User: How can an antibody grip a surface that mixes greasy helical side chains, acidic glutamates and a glycine-rich loop offering mostly backbone? The target is an HPt domain-containing protein from Schleiferiaceae.

Target: MGNLFSLRQLEELSGGMSEFVDSMIETFLEHTPTQLNDLVKAFKEGRWVDMGNLAHKIKPSIDLFEIPGIQQTIRDVEKIGKSGAPTPDLESKVMEVQNVLNEVFKQLRNR

Starting Fv: VH: QVQLQQSGAELVRPGTSVKISCKASGYTFTIPWFGWVKQRPGHGLEWIGDIKTVFDKINYNEKFKGKATLTADTSSSTAYMQLSSLTSEDSAVYFCATLYDFGMYWGQGTTLTVSS VL: DIQMTQSSSSFSVSLGDRTTITCKASEDVSNRLAWFQQKPGNAPRLLISGASTLRTGVPSRFSGSGSGKDYTLSITSLQTEDVATYYCQQYNKYPRTFGGGTKLEIK

Structure prediction before any mutation:
Amino acid sequence: MGNLFSLRQLEELSGGMSEFVDSMIETFLEHTPTQLNDLVKAFKEGRWVDMGNLAHKIKPSIDLFEIPGIQQTIRDVEKIGKSGAPTPDLESKVMEVQNVLNEVFKQLRNR
Amino acid sequence: QVQLQQSGAELVRPGTSVKISCKASGYTFTIPWFGWVKQRPGHGLEWIGDIKTVFDKINYNEKFKGKATLTADTSSSTAYMQLSSLTSEDSAVYFCATLYDFGMYWGQGTTLTVSS
Amino acid sequence: DIQMTQSSSSFSVSLGDRTTITCKASEDVSNRLAWFQQKPGNAPRLLISGASTLRTGVPSRFSGSGSGKDYTLSITSLQTEDVATYYCQQYNKYPRTFGGGTKLEIK
């Protein structure tokens, strides 16, 4: 199974400074799972604006790791949440973000 | 391309504090990292610390803990460094820098003069 | 802290010559070494990272080499715009540390 992320951007930004890449991965694995859990909880509790704000916080890391398939999805979750008006497809978007990020965490931990 | 604009020169008295800003522009993504460097004449370059803005994670040179406080506002792509309890040894040029896209970008420098 | 030593504080060199600048670390830095150029009144400019990786837009007359504790920046066919101070920096361990700098001047 292929990886759901790319380190290409981090490696190019580091200019061969591998400690920077490793530090960013470590921080991502320490920090982002909690934010994801809080996002899903906010969705289940109908706290739409909180959910949108958490999506806003996670979005930069999705972009940094070039996680395909959810870059637009996290932006949609952010936009819907901040509007305070859930859409019929919100649940599927939140679950997609959760499923993809959980697989990314698993893949990064086992690399 | 990405540009970093630092706040202007400061002339201050000993014992006070200053806050230096570093605003990034010319990009479409959140800047993931800002670093800070001090340069005094004849002393070369000293790394003060850096902040991973994506995670609000800060690494300080121990020499500058208690002296420097690094923060960032990701919505405005601005990094800040506050220097406290200023002495004449804090008189220097301070630079911010970032790693973004395929390059390293530096601010123009902020000259701080601490004088009685 | 890892001490970075640049043994010469300045060199005078002729245009067109090849010159080298050395940097010695107090411990192995595993090629996690950068070279910066700084001209008076300007911010530093990253030339080389990973000991030998030339950054985009840096002229090919610059090159880096070395391993372990001992690293070298080479400039072939020196030009007037190369007059500057050159710093090495290790980023293997925190705190990141710089060498004292080597100023190049034209004879």
């Amino acid at each position: 199974m292929g990886n759901l992320f790319s380190l290409r951007q981090l490696e190019e930004l580091s200019g061969g400074m591998s400690e920077f890449v490793d530090s960013m991965i470590e921080t991502f694995l320490e920090h982002t799972p909690t934010q994801l859990n809080d996002l899903v909880k906010a969705f289940k509790e109908g706290r739409w604006v909180d959910m949108g704000n958490l999506a806003h916080k996670i979005k930069p890391s999705i972009d940094l790791f070039e996680i395909p398939g959810i870059q637009q999805t996290i932006r949609d979750v952010e936009k819907i949440g901040k509007s305070g008006a859930p859409t019929p497809d919100l649940e599927s978007k939140v679950m997609e973000v959760q499923n993809v990020l959980n697989e990314v965490f698993k893949q990064l931990r086992n690399r | 391309q990405v540009q970093l604009q630092q706040s202007g020169a400061e002339l201050v008295r000993p014992g006070t504090s200053v806050k230096i800003s570093c605003k990034a522009s010319g990009y479409t993504f959140t800047i993931p990292w800002f670093g800070w460097v001090k340069q005094r004449p004849g002393h070369g370059l000293e790394w003060i610390g850096d902040i991973k803005t994506v995670f609000d994670k800060i690494n300080y040179n121990e020499k500058f803990k208690g002296k420097a406080t690094l923060t960032a506002d990701t919505s405005s792509s601005t990094a800040y460094m506050q220097l406290s309890s200023l002495t004449s040894e804090d008189s220097a040029v301070y630079f911010c820098a970032t790693l973004y896209d395929f390059g390293m970008y530096w601010g123009q420098g902020t000259t701080l003069t601490v004088s009685s | 802290d890892i001490q970075m030593t640049q043994s010469s504080s300045s060199f005078s060199v002729s245009l067109g010559d090849r010159t080298t600048i050395t940097c010695k670390a107090s411990e192995d830095v595993s090629n996690r070494l950068a070279w910066f150029q700084q001209k008076p009144g300007n911010a530093p400019r990253l030339l080389i990272s990973g000991a030998s990786t030339l950054r985009t837009g840096v002229p090919s007359r610059f090159s880096g080499s070395g391993s372990g504790k001992d690293y070298t920046l080479s400039i072939t066919s020196l030009q007037t715009e190369d007059v500057a101070t050159y710093y090495c920096q290790q980023y293997n361990k925190y705190p990141r540390t710089f060498g004292g700098g080597t100023k190049l001047e034209i004879k």

Expert: It has to cover the nonpolar groups while giving any buried polar ones hydrogen-bond partners. All structures and outcomes here are computed predictions, untested by experiment. Numbering runs sequentially along each chain.

User: The first mutant combines heavy P32S and light R55L. The proline rests against target L64, and the arginine grazes target E12, L13 and G15.

Expert: The modelled interface deteriorates, with no reliable pose. A polar serine may suit target L64 poorly, but either swap could be responsible.

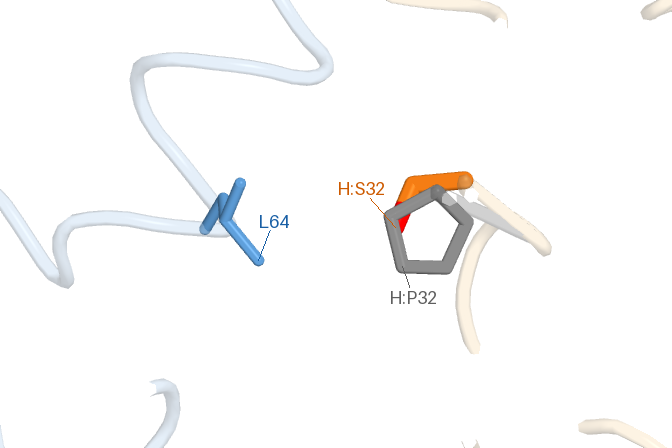
Heavy P32S overlaid near target L64, with the old side chain gray, the new one orange and target residues blue. Throughout, dashed lines are the polar contacts of just the one model drawn; the text goes by what most predictions agree on, which may be fewer bonds.

User: What about heavy Y100W with light G50Q? The tyrosine brushes target L13, and the glycine brushes target G15 and G16.

Expert: This is a poorer predicted binder than the start, and its placement is uncertain. Both swaps add bulk, so crowding is plausible.

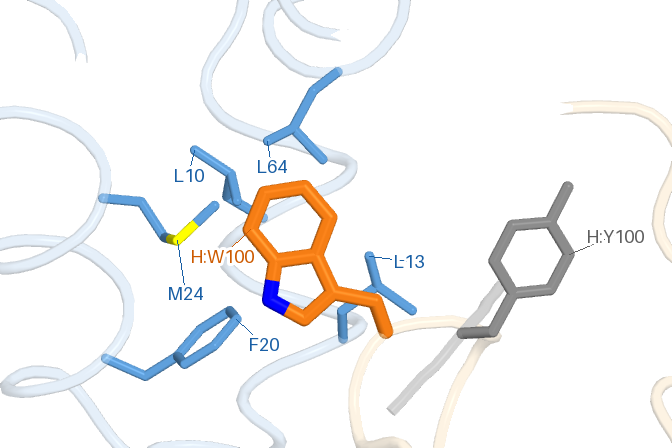
Heavy Y100W overlaid near target L13, F20 and M24.

User: And heavy D101Y with light S49Y? The aspartate just reaches target E12 and L13, while the serine hydrogen-bonds to the backbone of target G15.

Expert: Predicted binding is about unchanged, so the start remains the best design so far. Heavy Y101 lies against target E12 and L13, bonding backbone to backbone with L13, and light Y49 meets target G16 and M17. However, the serine's bond goes, as does heavy F102's packing on target E12. Gains and losses may cancel.

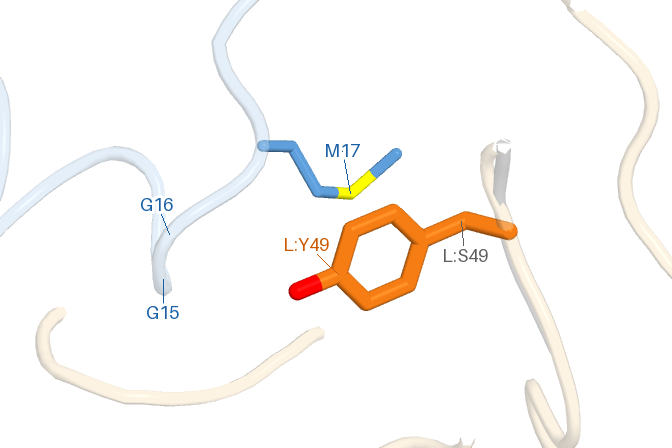
Light S49Y beside target G15, G16 and M17.

User: Suppose those two light residues by target G15, the serine and the arginine, change together as S49Q and R55V.

Expert: The pair is predicted to diminish binding, and no dependable pose emerges. Valine cannot hydrogen-bond through its side chain, and glutamine may be an awkward fit, but their effects are not separable.

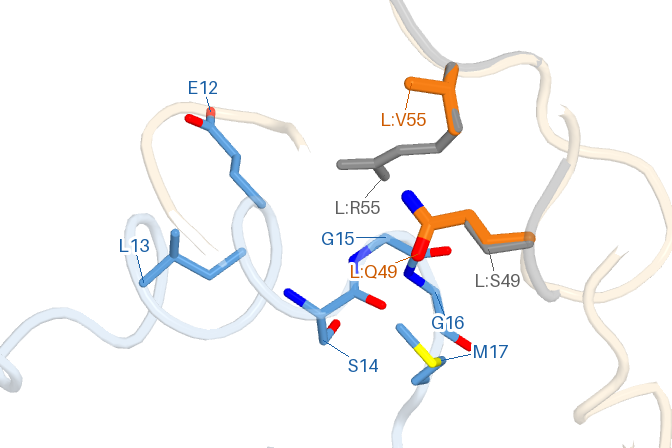
Light S49Q and R55V overlaid along target E12 to M17.

User: How about heavy F102I and light R32Q? The phenylalanine leans on target E12, and the arginine skims target S18 and E19.

Expert: The result is a poorer predicted binder with no settled placement. Losing a positive charge near target E19 or introducing a beta-branched side chain might matter, though there are no trustworthy contacts to tell.

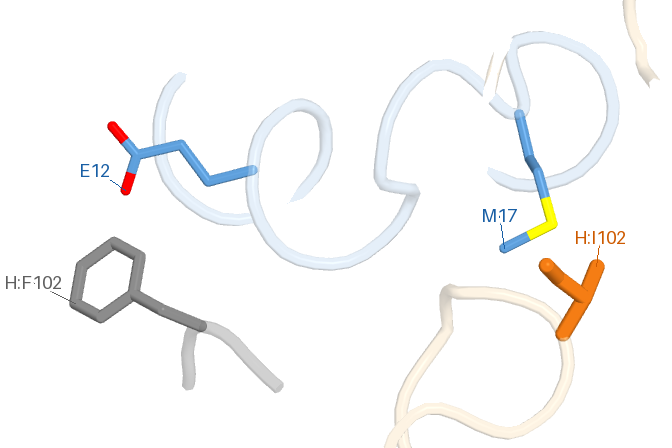
Heavy F102I overlaid near target E12 and M17.

User: Next comes heavy F29S with heavy P32L. The phenylalanine only grazes target D63, and the proline sits against target L64.

Expert: The modelled interface improves greatly, making this the best design so far. Heavy L32 reaches target L13, F20, M24 and L64, and heavy S29 meets target L13. New hydrogen bonds link heavy K52 to target T27, heavy D101's backbone to that of target E12, and light R55 to the backbone of target G16. Leucine probably fills a hydrophobic patch that proline only edged, although the serine may contribute.

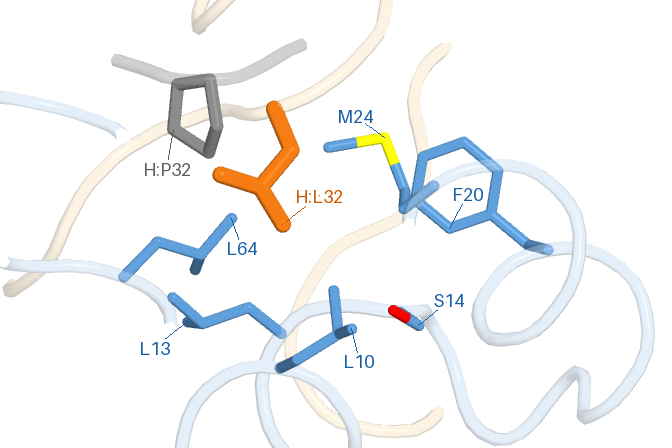
Heavy P32L among target L13, F20, M24 and L64.

User: On that background, what do heavy T30Q and F55S do? The threonine brushes target L13. The phenylalanine covers target M24, T27, F28 and H31, and its backbone hydrogen-bonds to H31.

Expert: They are predicted to diminish binding sharply. The antibody sits differently, and neither new residue keeps a steady contact. Losing the ring's broad nonpolar surface is the likelier cause.

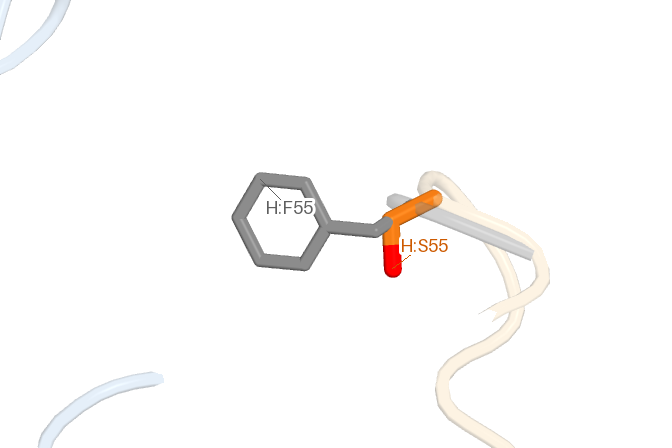
Heavy F55S, with no target residue close enough to draw.

User: What if that phenylalanine changes by heavy F55K, alongside light Y91G? The tyrosine lies against target M17 and E19.

Expert: This mutant is a far poorer predicted binder. In an altered pose, heavy K55 approaches the like charge of target R111, and light G91 has no lasting contact. Removing two rings probably costs packing on both chains.

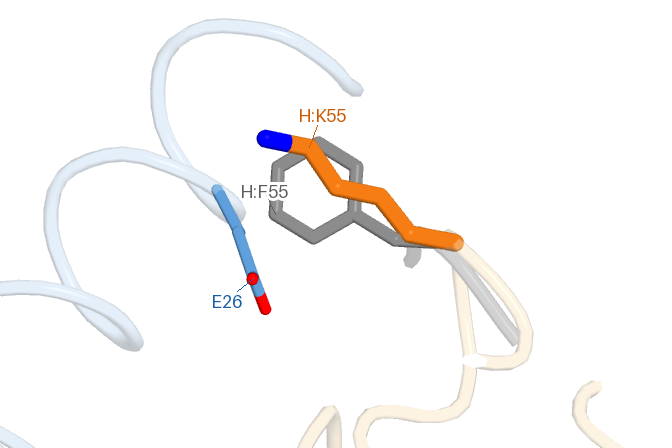
Heavy F55K overlaid near target E26.

User: Consider heavy V54W and L99W. The valine touches target P60 and L64, and the leucine touches target S14, G15, M17 and F20.

Expert: The modelled interface deteriorates badly, leaving no credible pose. Both positions are already packed, so one or both tryptophans may be too large.

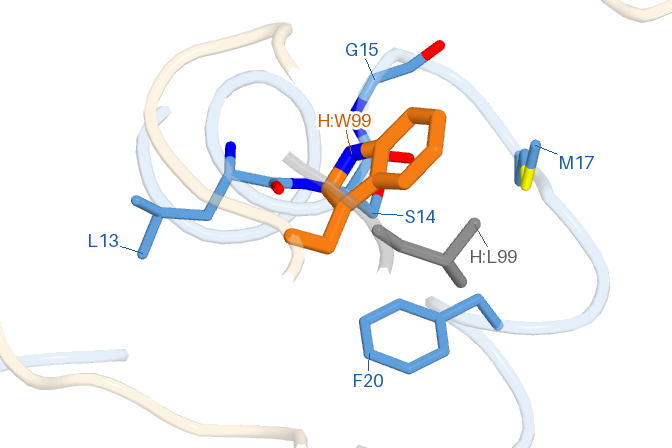
Heavy L99W beside target S14, G15, M17 and F20.

User: And heavy W33Y with heavy F55V? The tryptophan rests on target F20, and the phenylalanine spans target M24, T27, F28 and H31.

Expert: Together they are predicted to diminish binding. Heavy Y33 still meets target F20, but heavy V55 keeps only M24 and T27, and heavy K52 loses target T27. Valine seems too short to cover the ring's whole patch.

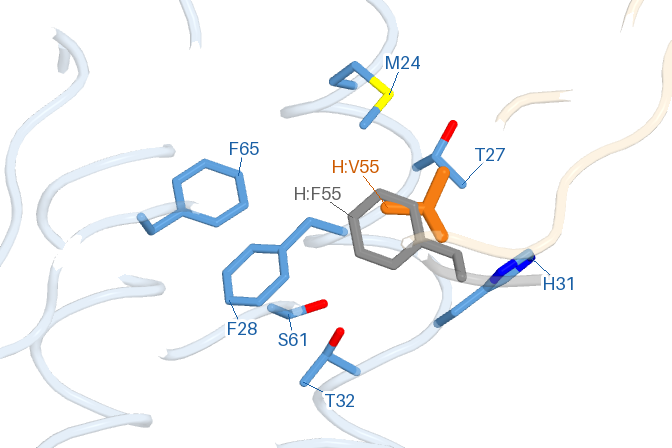
Heavy F55V near target M24, T27, F28 and H31.

User: What happens with light R32Y and K93I? The arginine now packs against target E19, while the lysine has no consistent contact.

Expert: This is a better predicted binder and becomes the best design so far. Light Y32 also lies against target E19, and light I93 makes no steady contact, so the contacts do not explain the gain. A positive charge at light 32 appears dispensable.

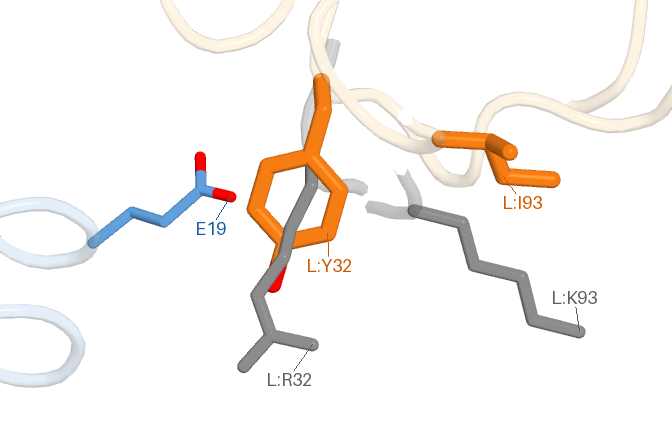
Light R32Y and K93I, shown with target E19.

User: From there, take heavy F55I and light R55P. The phenylalanine covers target M24, T27 and F28, and the arginine hydrogen-bonds to the backbone of target G15 and G16.

Expert: The modelled interface deteriorates severely, and the pose is unresolved. Isoleucine lacks the flat ring, and proline cannot donate those hydrogen bonds. Either loss could be enough.

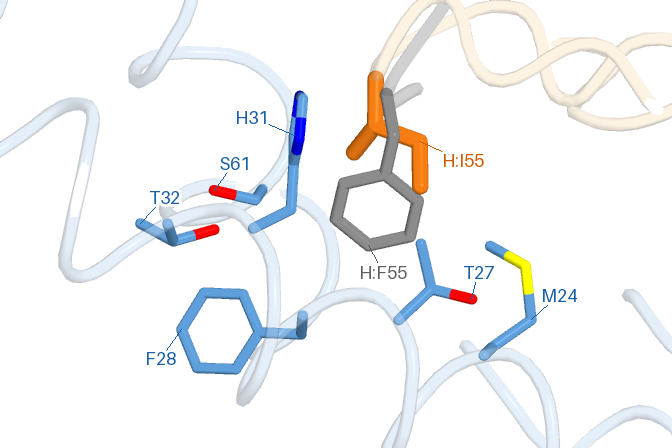
Heavy F55I overlaid near target M24, T27 and F28.

User: How do heavy F102L and light S49N fare? The phenylalanine skims target G15 and G16, and the serine now touches target M17.

Expert: They are predicted to boost binding, and both carry forward into the best design so far. Heavy L102 still only skims the glycines. Light N49 keeps target M17 and adds a hydrogen bond to target E19, while light Y91 trades its M17 contact for another bond to E19. Better pairing of that glutamate may explain the gain, though neither swap is tested alone.

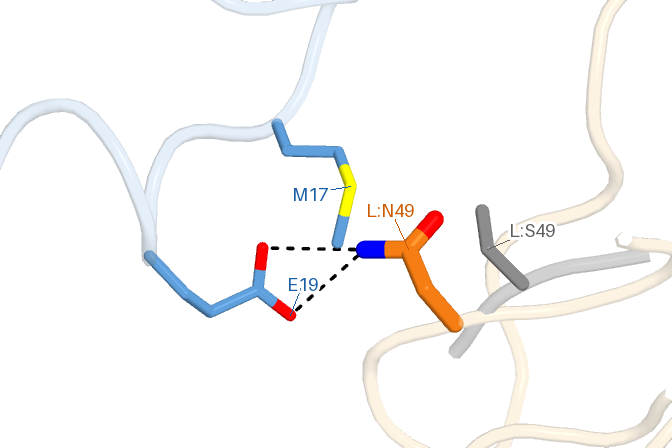
Light S49N beside target M17 and E19.

User: What of heavy F55L with light Y91H? The phenylalanine contacts target M24, T27, F28 and H31, and the tyrosine both packs against and hydrogen-bonds to target E19.

Expert: A much poorer predicted binder results, in a different pose. Heavy L55 moves to target I25 and E26, its backbone bonding to E26, and light H91 meets target M17 instead of E19. The smaller side chains apparently fail to hold the earlier arrangement.

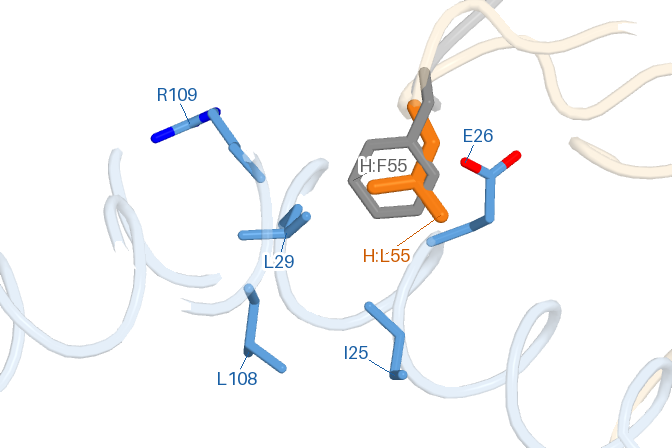
Heavy F55L overlaid near target I25, E26 and L29.

User: And heavy D101F with light R55Q? The aspartate bonds backbone to backbone with target E12, G15 and G16, and the arginine bonds to the same glycines' backbone.

Expert: This pair is predicted to diminish binding greatly, with no convincing pose. Glutamine may lack arginine's reach. The aspartate bonds through its backbone, and tyrosine there is tolerated in the earlier D101Y mutant, so the ring is not clearly to blame.

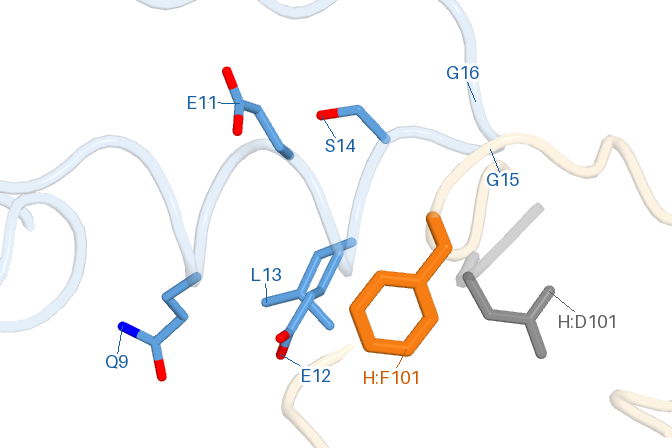
Heavy D101F overlaid near target E12, G15 and G16.

User: Which design comes out best overall?

Expert: The one carrying heavy F29S, P32L and F102L with light R32Y, S49N and K93I. It is a far better predicted binder than the start, with a confidently modelled interface.

Final Fv: VH: QVQLQQSGAELVRPGTSVKISCKASGYTSTILWFGWVKQRPGHGLEWIGDIKTVFDKINYNEKFKGKATLTADTSSSTAYMQLSSLTSEDSAVYFCATLYDLGMYWGQGTTLTVSS VL: DIQMTQSSSSFSVSLGDRTTITCKASEDVSNYLAWFQQKPGNAPRLLINGASTLRTGVPSRFSGSGSGKDYTLSITSLQTEDVATYYCQQYNIYPRTFGGGTKLEIK

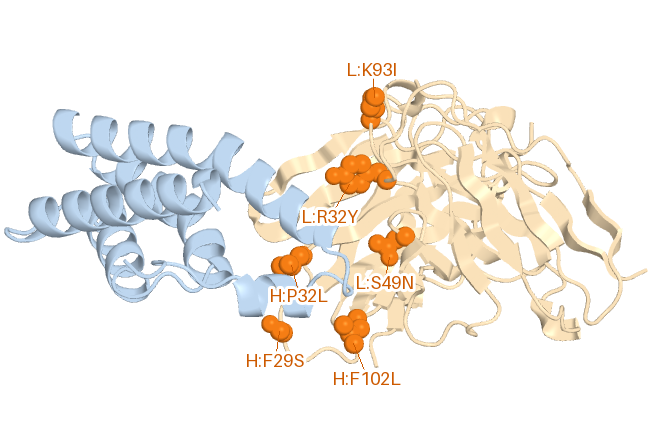
The final complex, with the target pale blue, the binder pale orange and side chains that differ from the start as orange spheres.

User: So what does this target want from a binder?

Expert: The predictions favor nonpolar side chains fitted to its helices: leucine at heavy 32 against target L13, F20, M24 and L64, and phenylalanine at heavy 55 across target M24, T27, F28 and H31. Heavy W33, V54 and L99 extend that packing.

At the polar parts, they favor hydrogen-bond partners: heavy K52 for target S23 and T27, light R55 and the heavy D101 backbone for the loop at target G15 and G16, and light N49 and Y91 for target E19, with light Y32 packed alongside.

They disfavor replacing heavy F55, light R55 or light Y91, and crowding tryptophan into heavy 54, 99 or 100. Because every mutant pairs two swaps, each single-position preference remains an inference, best supported for heavy F55 and light R55, where varied replacements all come with poorer predicted binding.